Side-chain swaps in a nanobody against a bacterial ASCH domain protein

The site on this bacterial ASCH domain-containing protein posed a problem of mixed chemistry. Acidic and basic side chains lay among tyrosines, aliphatic groups and exposed backbone, so a binder had to cover nonpolar surface while satisfying the polar groups it buried. All structures and outcomes below came from a structure prediction model, and no binding was measured.

Target sequence: MDHGPDAMIALSIRQPYIELILRGIKKIEYRTRPTRRRERVYLYASTILADDPQSWAHLGLDPDELTRGRLVGTVEIVDCTGAPGDYQWRLARPERLAQPIRPLKRPQPMFFYPF

Starting nanobody: QVKLQESGGGLVQPGESLTLSCAVSVRVFSDYTLGWYRQAPGKQREMVASIAFDGSPYYLDSVKGRFTVSRDNTKNTVKLQMNSLKPEDTAIYYCNANRFSSDSTRSYWGQGTQVTVSS

The predicted pose of the binder on its target:
Amino acid sequence: MDHGPDAMIALSIRQPYIELILRGIKKIEYRTRPTRRRERVYLYASTILADDPQSWAHLGLDPDELTRGRLVGTVEIVDCTGAPGDYQWRLARPERLAQPIRPLKRPQPMFFYPF
Amino acid sequence: QVKLQESGGGLVQPGESLTLSCAVSVRVFSDYTLGWYRQAPGKQREMVASIAFDGSPYYLDSVKGRFTVSRDNTKNTVKLQMNSLKPEDTAIYYCNANRFSSDSTRSYWGQGTQVTVSS
């Protein structure tokens, strides 16, 4: 059995948005699809970078300075509001992992079980 | 219908000031990061100033200390105060509003307003 009932799922997000979440700056993840999840999830940093010059400029970081392809933190999904094509996934209590963790299973574009 | 409307551009002498303003008709303005970009003929568009949804500003190095970006979440406006203008500041200035995400980015641009600083 690959997943128990208590297994923590990962949410795949592009940098620098995970770093903004971990700093407490970004509190809403905008998605085209809703979620019914109300739980703590791993934050998996996608290997694909966001094309977002404003967010990169505000961080003052080179893209090479942020971890990609690893689990880097956790966050709680506490609410989901919106309408078809425009959903707001509200996030709370971000926590940075002490060390980035390599997932044991193949990452997926949105949710996946990393272990 | 989303609209961004710039105003305040014009022709000025070196050392003078201009204030650019942009009215932004998005549903939840406070969720957006606002920016001012400029493009001179034959050059790439560059970000001049940006103000995040939490009010934190960013400036291009060449305008720091001369330009100030601000936002008013009750009037849904973003402003750029441009002091000590130089001929090198001559460009079309564009207002920009972005709500970035991994798969649901909303990005809007104004039509631009010309700023010309005579040499």

Residues were numbered sequentially along each chain, not by an antibody scheme. In the starting model, the nanobody's CDR3 loop lay against target Arg14, Tyr17, Tyr30, Arg31 and Asp86. Its CDR2 and nearby framework met target Ile25 and a helix bearing Gln54, Ala57 and His58. Each step altered the running best and was compared with it.

Step 1. Two swaps were made in binder CDR2: aspartate 54 to glutamine and serine 56 to valine. The aspartate had grazed target Ile25, and the serine had grazed target His58. The variant was a poorer predicted binder and was dropped. It could not be placed on the target with confidence, leaving no new contacts to interpret and no way to apportion the loss.

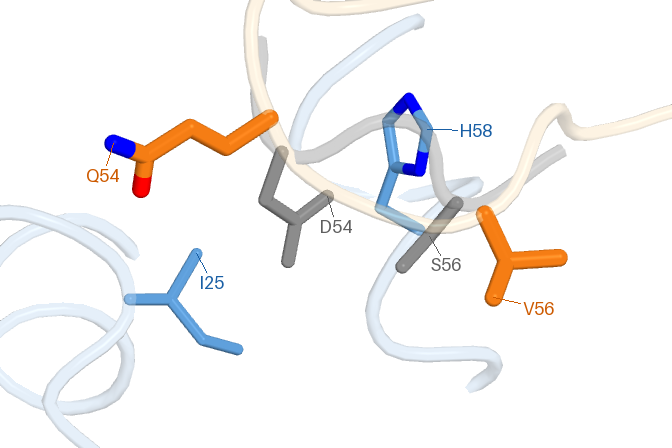
Aspartate 54 to glutamine and serine 56 to valine near target Ile25 and His58, with old side chains in gray, new ones in orange and target residues in blue. Each close-up shows one of several predicted models, with close polar atoms joined by dashes; the text follows the consensus of the predictions, so the two can differ.

Step 2. In binder CDR3, arginine 99 to phenylalanine replaced a residue that rested on target Tyr30 and formed a salt bridge with target Asp86. The swap was predicted to destabilize the complex severely and was not kept. No reliable pose emerged. Loss of the charge, the rigid bulk of the ring, or both could have been responsible.

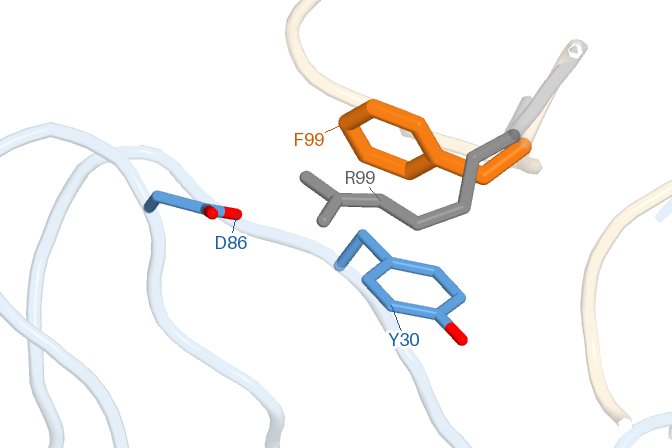
Arginine 99 to phenylalanine, with target Tyr30 and Asp86.

Step 3. Phenylalanine 100 to proline was paired with serine 102 to aspartate in binder CDR3. The phenylalanine had lain against target Tyr17 and Asp52, and the serine had hydrogen-bonded to the backbone of target Arg14. This design outperformed the start in silico and became the running best. Pro100 retained the Tyr17 contact and added a backbone hydrogen bond to target Lys26. Asp102 formed salt bridges with target Arg14 and Arg31, hydrogen-bonded through its backbone to Arg14 and Glu29, and nestled against Ile13 and Tyr17. The arginines plausibly offset repulsion from Glu29, and proline may have stiffened the loop, but neither swap was tested alone. Binder Tyr37 also replaced Asn96 and Asn98 in hydrogen bonding to target Gln54.

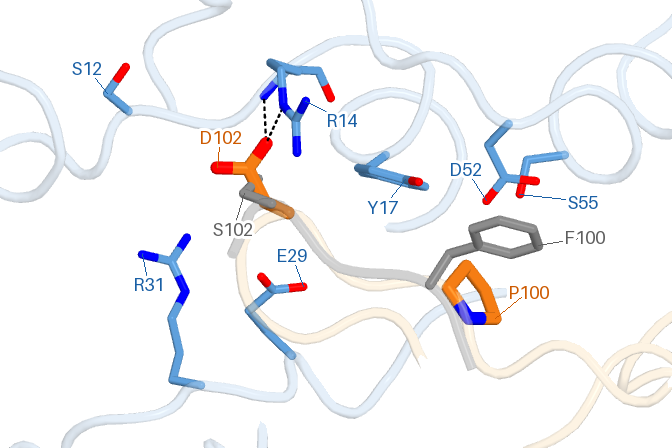
Serine 102 to aspartate and phenylalanine 100 to proline, with target residues including Arg14, Tyr17, Glu29, Arg31 and Asp52.

Step 4. Aspartate 103 to phenylalanine altered the next CDR3 residue, which had leaned on target Arg31 and hydrogen-bonded to target Thr32, including its backbone. The result was inferior by the score and was set aside. The ring lay against target Arg14 instead, a contact that apparently did not repay the lost hydrogen bonds.

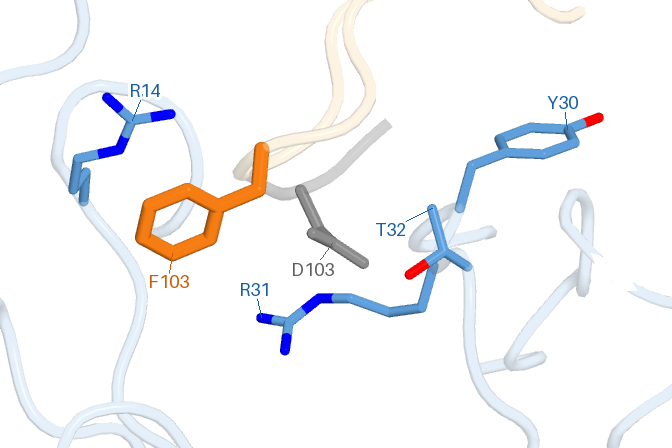
Aspartate 103 to phenylalanine, with target Arg14, Tyr30, Arg31 and Thr32.

Step 5. Aspartate 102 to arginine reversed the charge of the binder residue that bridged target Arg14 and Arg31 and sat close to Glu29. The variant, a far poorer predicted binder, was discarded. The model found no dependable arrangement for it. A long cation probably fitted badly beside the target arginines, whatever attraction Glu29 offered.

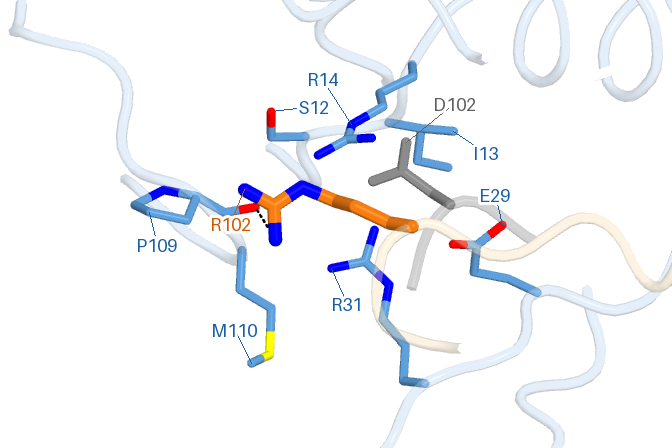
Aspartate 102 to arginine, with target residues including Ile13, Arg14, Glu29 and Arg31.

Step 6. Arginine 99 to tyrosine again replaced the binder's partner for target Tyr30 and Asp86. It underperformed in silico, so the arginine stayed. Tyr99 touched target Tyr30 and Ile28 and hydrogen-bonded to the Ile28 backbone, but the salt bridge was gone and binder Asp31 lost its hold on Tyr30. The hydroxyl may explain why this ring was tolerated better than phenylalanine, although the two were tried in different backgrounds.

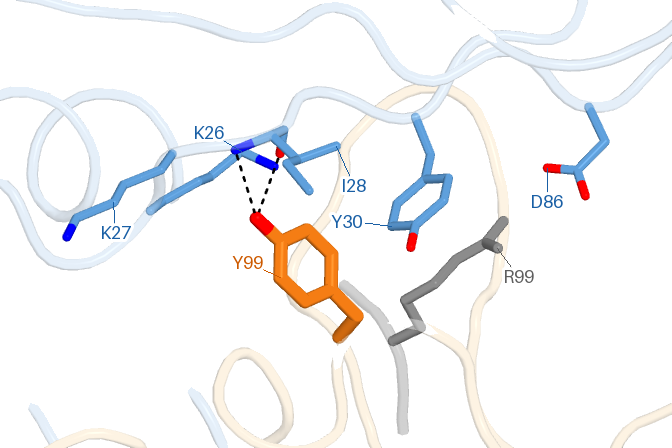
Arginine 99 to tyrosine, with target Lys26, Lys27, Ile28, Tyr30 and Asp86.

Step 7. Serine 101 to leucine and arginine 106 to tyrosine were combined in binder CDR3. The serine had touched target Tyr30 and hydrogen-bonded to its backbone, while the arginine had formed a salt bridge with target Asp86. Together the swaps were predicted to destabilize the complex, and neither was retained. Leu101 spread across target Tyr30, Arg31 and Thr32 without that hydrogen bond, and Tyr106 found no lasting partner. Binder Pro100 also lost its bond to target Lys26, suggesting a shifted loop. Either swap could have caused the decline.

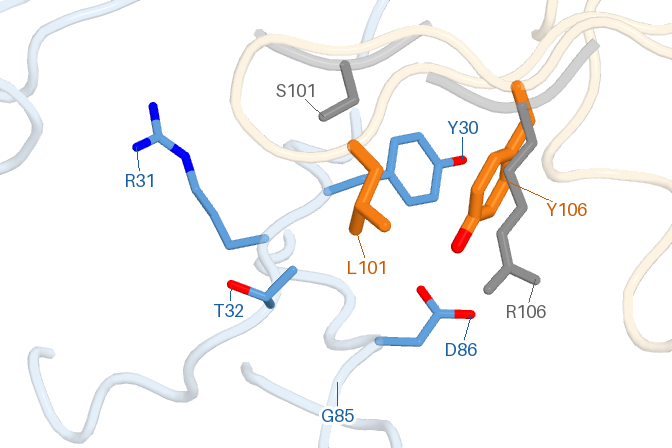
Serine 101 to leucine and arginine 106 to tyrosine near target Tyr30, Arg31, Thr32, Gly85 and Asp86, with the old binder superimposed on the new pose.

Step 8. Serine 101 to aspartate placed a charge at the binder position bonded to the backbone of target Tyr30. This design was a poorer predicted binder and was not pursued. Asp101 preserved the serine's contacts but came close to target Glu29. With binder Asp102 already near that glutamate, the added repulsion was the likely cost.

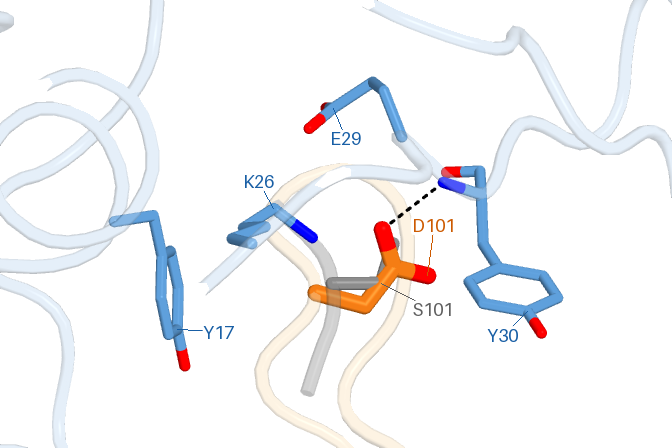
Serine 101 to aspartate, with target Tyr17, Lys26, Glu29 and Tyr30.

Step 9. Proline 57 to arginine in binder CDR2 accompanied arginine 99 to methionine. The proline had only brushed target His58, whereas the arginine had engaged target Tyr30 and Asp86. The variant was about level by the score, and the running best stood. Met99 kept the Tyr30 contact without a salt bridge, and Arg57 remained peripheral. Binder Phe53, Asp54 and Ser56 gained contacts with target Lys26, Ile25 and His58, respectively. Either a flexible chain sufficed at position 99, or gains in CDR2 masked a loss there.

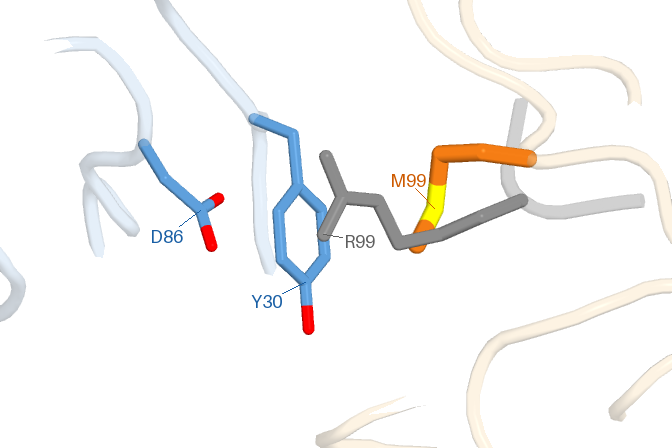
Arginine 99 to methionine, with target Tyr30 and Asp86.

Step 10. Arginine 99 to tryptophan was made together with proline 100 to aspartate. Besides the arginine's contacts with target Tyr30 and Asp86, this concerned a binder proline that lay on target Tyr17 and bonded through its backbone to Lys26. The pair underperformed badly in silico and was rejected. No trustworthy pose was obtained. The result fitted the poor showing of other aromatic rings at position 99, but a charge against Tyr17 could also have been costly.

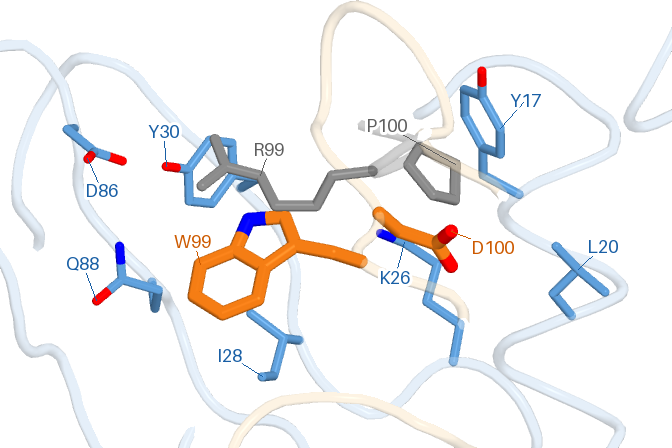
Proline 100 to aspartate and arginine 99 to tryptophan, with target residues including Tyr17, Leu20, Lys26, Tyr30 and Asp86.

Step 11. Serine 101 to proline removed both the hydroxyl and the backbone NH of the binder residue bonded to target Tyr30. The design was markedly inferior by the score, and serine was retained. Pro101 scarcely reached Tyr30, and neighbouring Asp102 lost its salt bridge and packing with target Arg14. A second consecutive proline probably bent the loop away from that arginine.

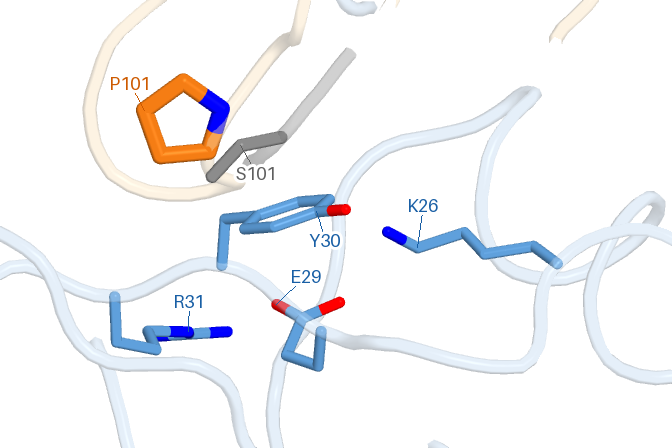
Serine 101 to proline, with target Lys26, Glu29, Tyr30 and Arg31.

Step 12. Proline 57 to leucine changed the binder CDR2 residue that skimmed target His58. The swap was predicted to stabilize the complex and was carried forward. Leu57 itself made little contact, but binder Asp54 settled against target Ile25 and Ser56 hydrogen-bonded to His58, while binder Tyr37 lost its bond to target Gln54. The same shifts had accompanied arginine at this position in step 9, suggesting that removing proline let CDR2 relax toward the target.

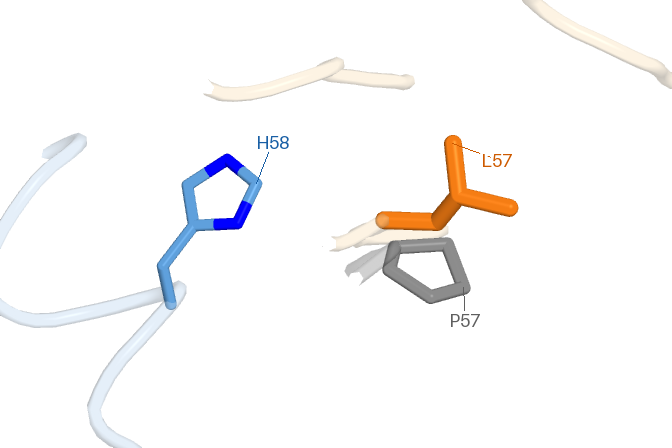
Proline 57 to leucine, with target His58.

Step 13. Aspartate 54 to tyrosine replaced the binder carboxylate now resting on target Ile25. The variant was a better predicted binder and became the running best. Tyr54 lay against the same isoleucine, and binder Ser56 gained packing against target His58. An aromatic ring presumably suited this nonpolar neighbour better than a charged group that prefers water.

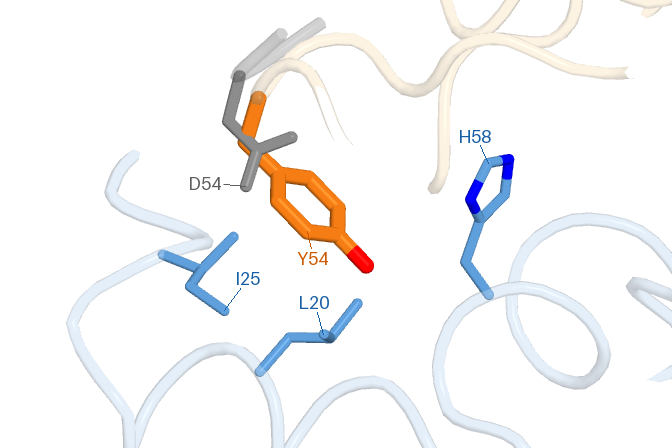
Aspartate 54 to tyrosine, with target Leu20, Ile25 and His58.

Step 14. Tyrosine 54 to glutamine exchanged the binder's ring on target Ile25 for a neutral amide. It proved inferior by the score, so tyrosine remained. The glutamine still reached Ile25, but binder Ser56 no longer packed against target His58. This suggested that the ring's broad nonpolar surface mattered, beyond the mere absence of charge.

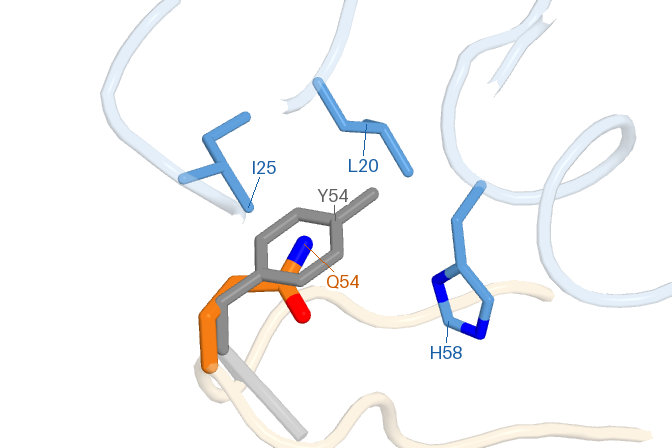
Tyrosine 54 to glutamine, with target Leu20, Ile25 and His58.

Step 15. Alanine 52 to proline modified a small binder CDR2 residue that sat against target His58. The variant greatly underperformed in silico and was abandoned. Pro52 still touched His58, and binder Tyr54 gained contacts with target Leu20 and His58. However, binder Ser50 lost its packing on His58, and framework Met47 withdrew from target Pro53 and Ala57. The constrained backbone may have disturbed the fit along the target helix.

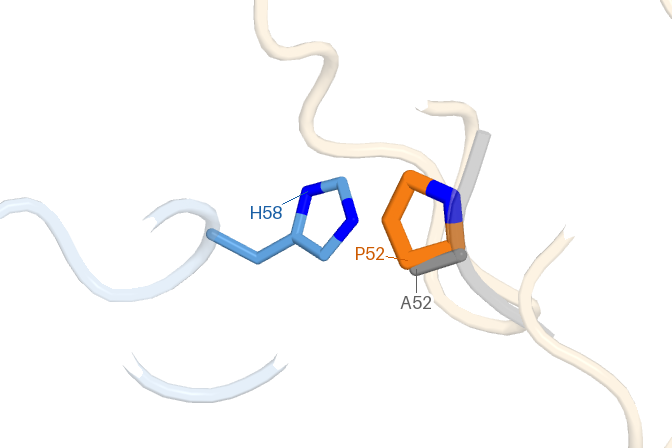
Alanine 52 to proline, with target His58.

Step 16. Serine 50 to leucine and alanine 52 to asparagine enlarged two binder CDR2 residues. Both had touched target His58, and the serine had hydrogen-bonded to it and to target Gln54. The combination was a much poorer predicted binder and was not adopted. Neither new side chain held a stable contact, and binder Thr33, Tyr37 and Met47 lost packing on the same helix. The larger groups probably pushed the surfaces apart, though their separate effects were unknown.

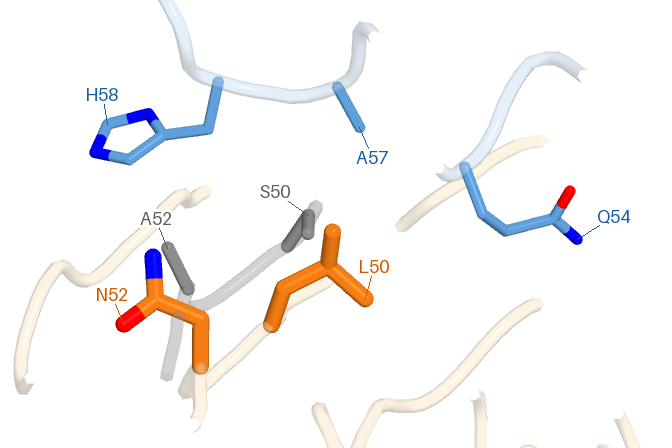
Serine 50 to leucine and alanine 52 to asparagine, with target Gln54, Ala57 and His58.

The best design overall came from step 13 and carried Tyr54, Leu57, Pro100 and Asp102. It was a far better predicted binder than the start, and its interface was modelled with confidence.

Final nanobody: QVKLQESGGGLVQPGESLTLSCAVSVRVFSDYTLGWYRQAPGKQREMVASIAFYGSLYYLDSVKGRFTVSRDNTKNTVKLQMNSLKPEDTAIYYCNANRPSDDSTRSYWGQGTQVTVSS

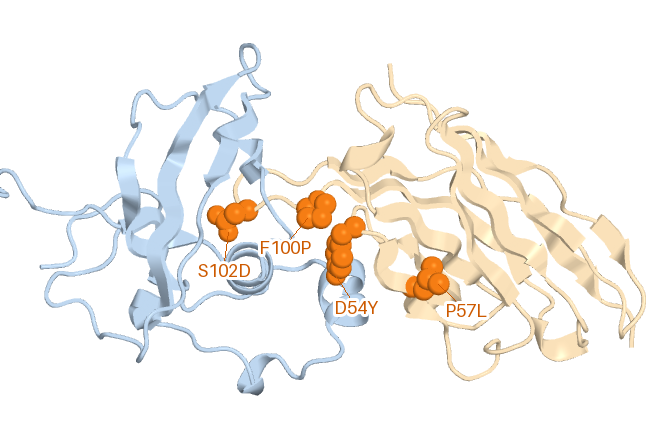
The final complex, with the target in pale blue, the binder in pale orange and the side chains that differ from the start as orange spheres.

In CDR3, the predictions favored a short acid at binder position 102 to pair with target Arg14 and Arg31, introduced alongside Pro100 against target Tyr17. They favored a small, neutral hydrogen-bonding residue at 101 for the target Tyr30 backbone, and aspartate at 103 for target Thr32. Position 99 suited a long, flexible chain over target Tyr30, with arginine also reaching Asp86, although that salt bridge was not shown to be essential.

In CDR2, the predictions favored small residues at binder positions 50 and 52 against target Gln54 and His58, an aromatic ring at 54 on target Ile25, and leucine over proline at 57. They disfavored aromatic rings at 99 and 103, a positive charge at 102, a further acid at 101 near target Glu29, proline at 52 or 101, and enlarging 50 and 52 together.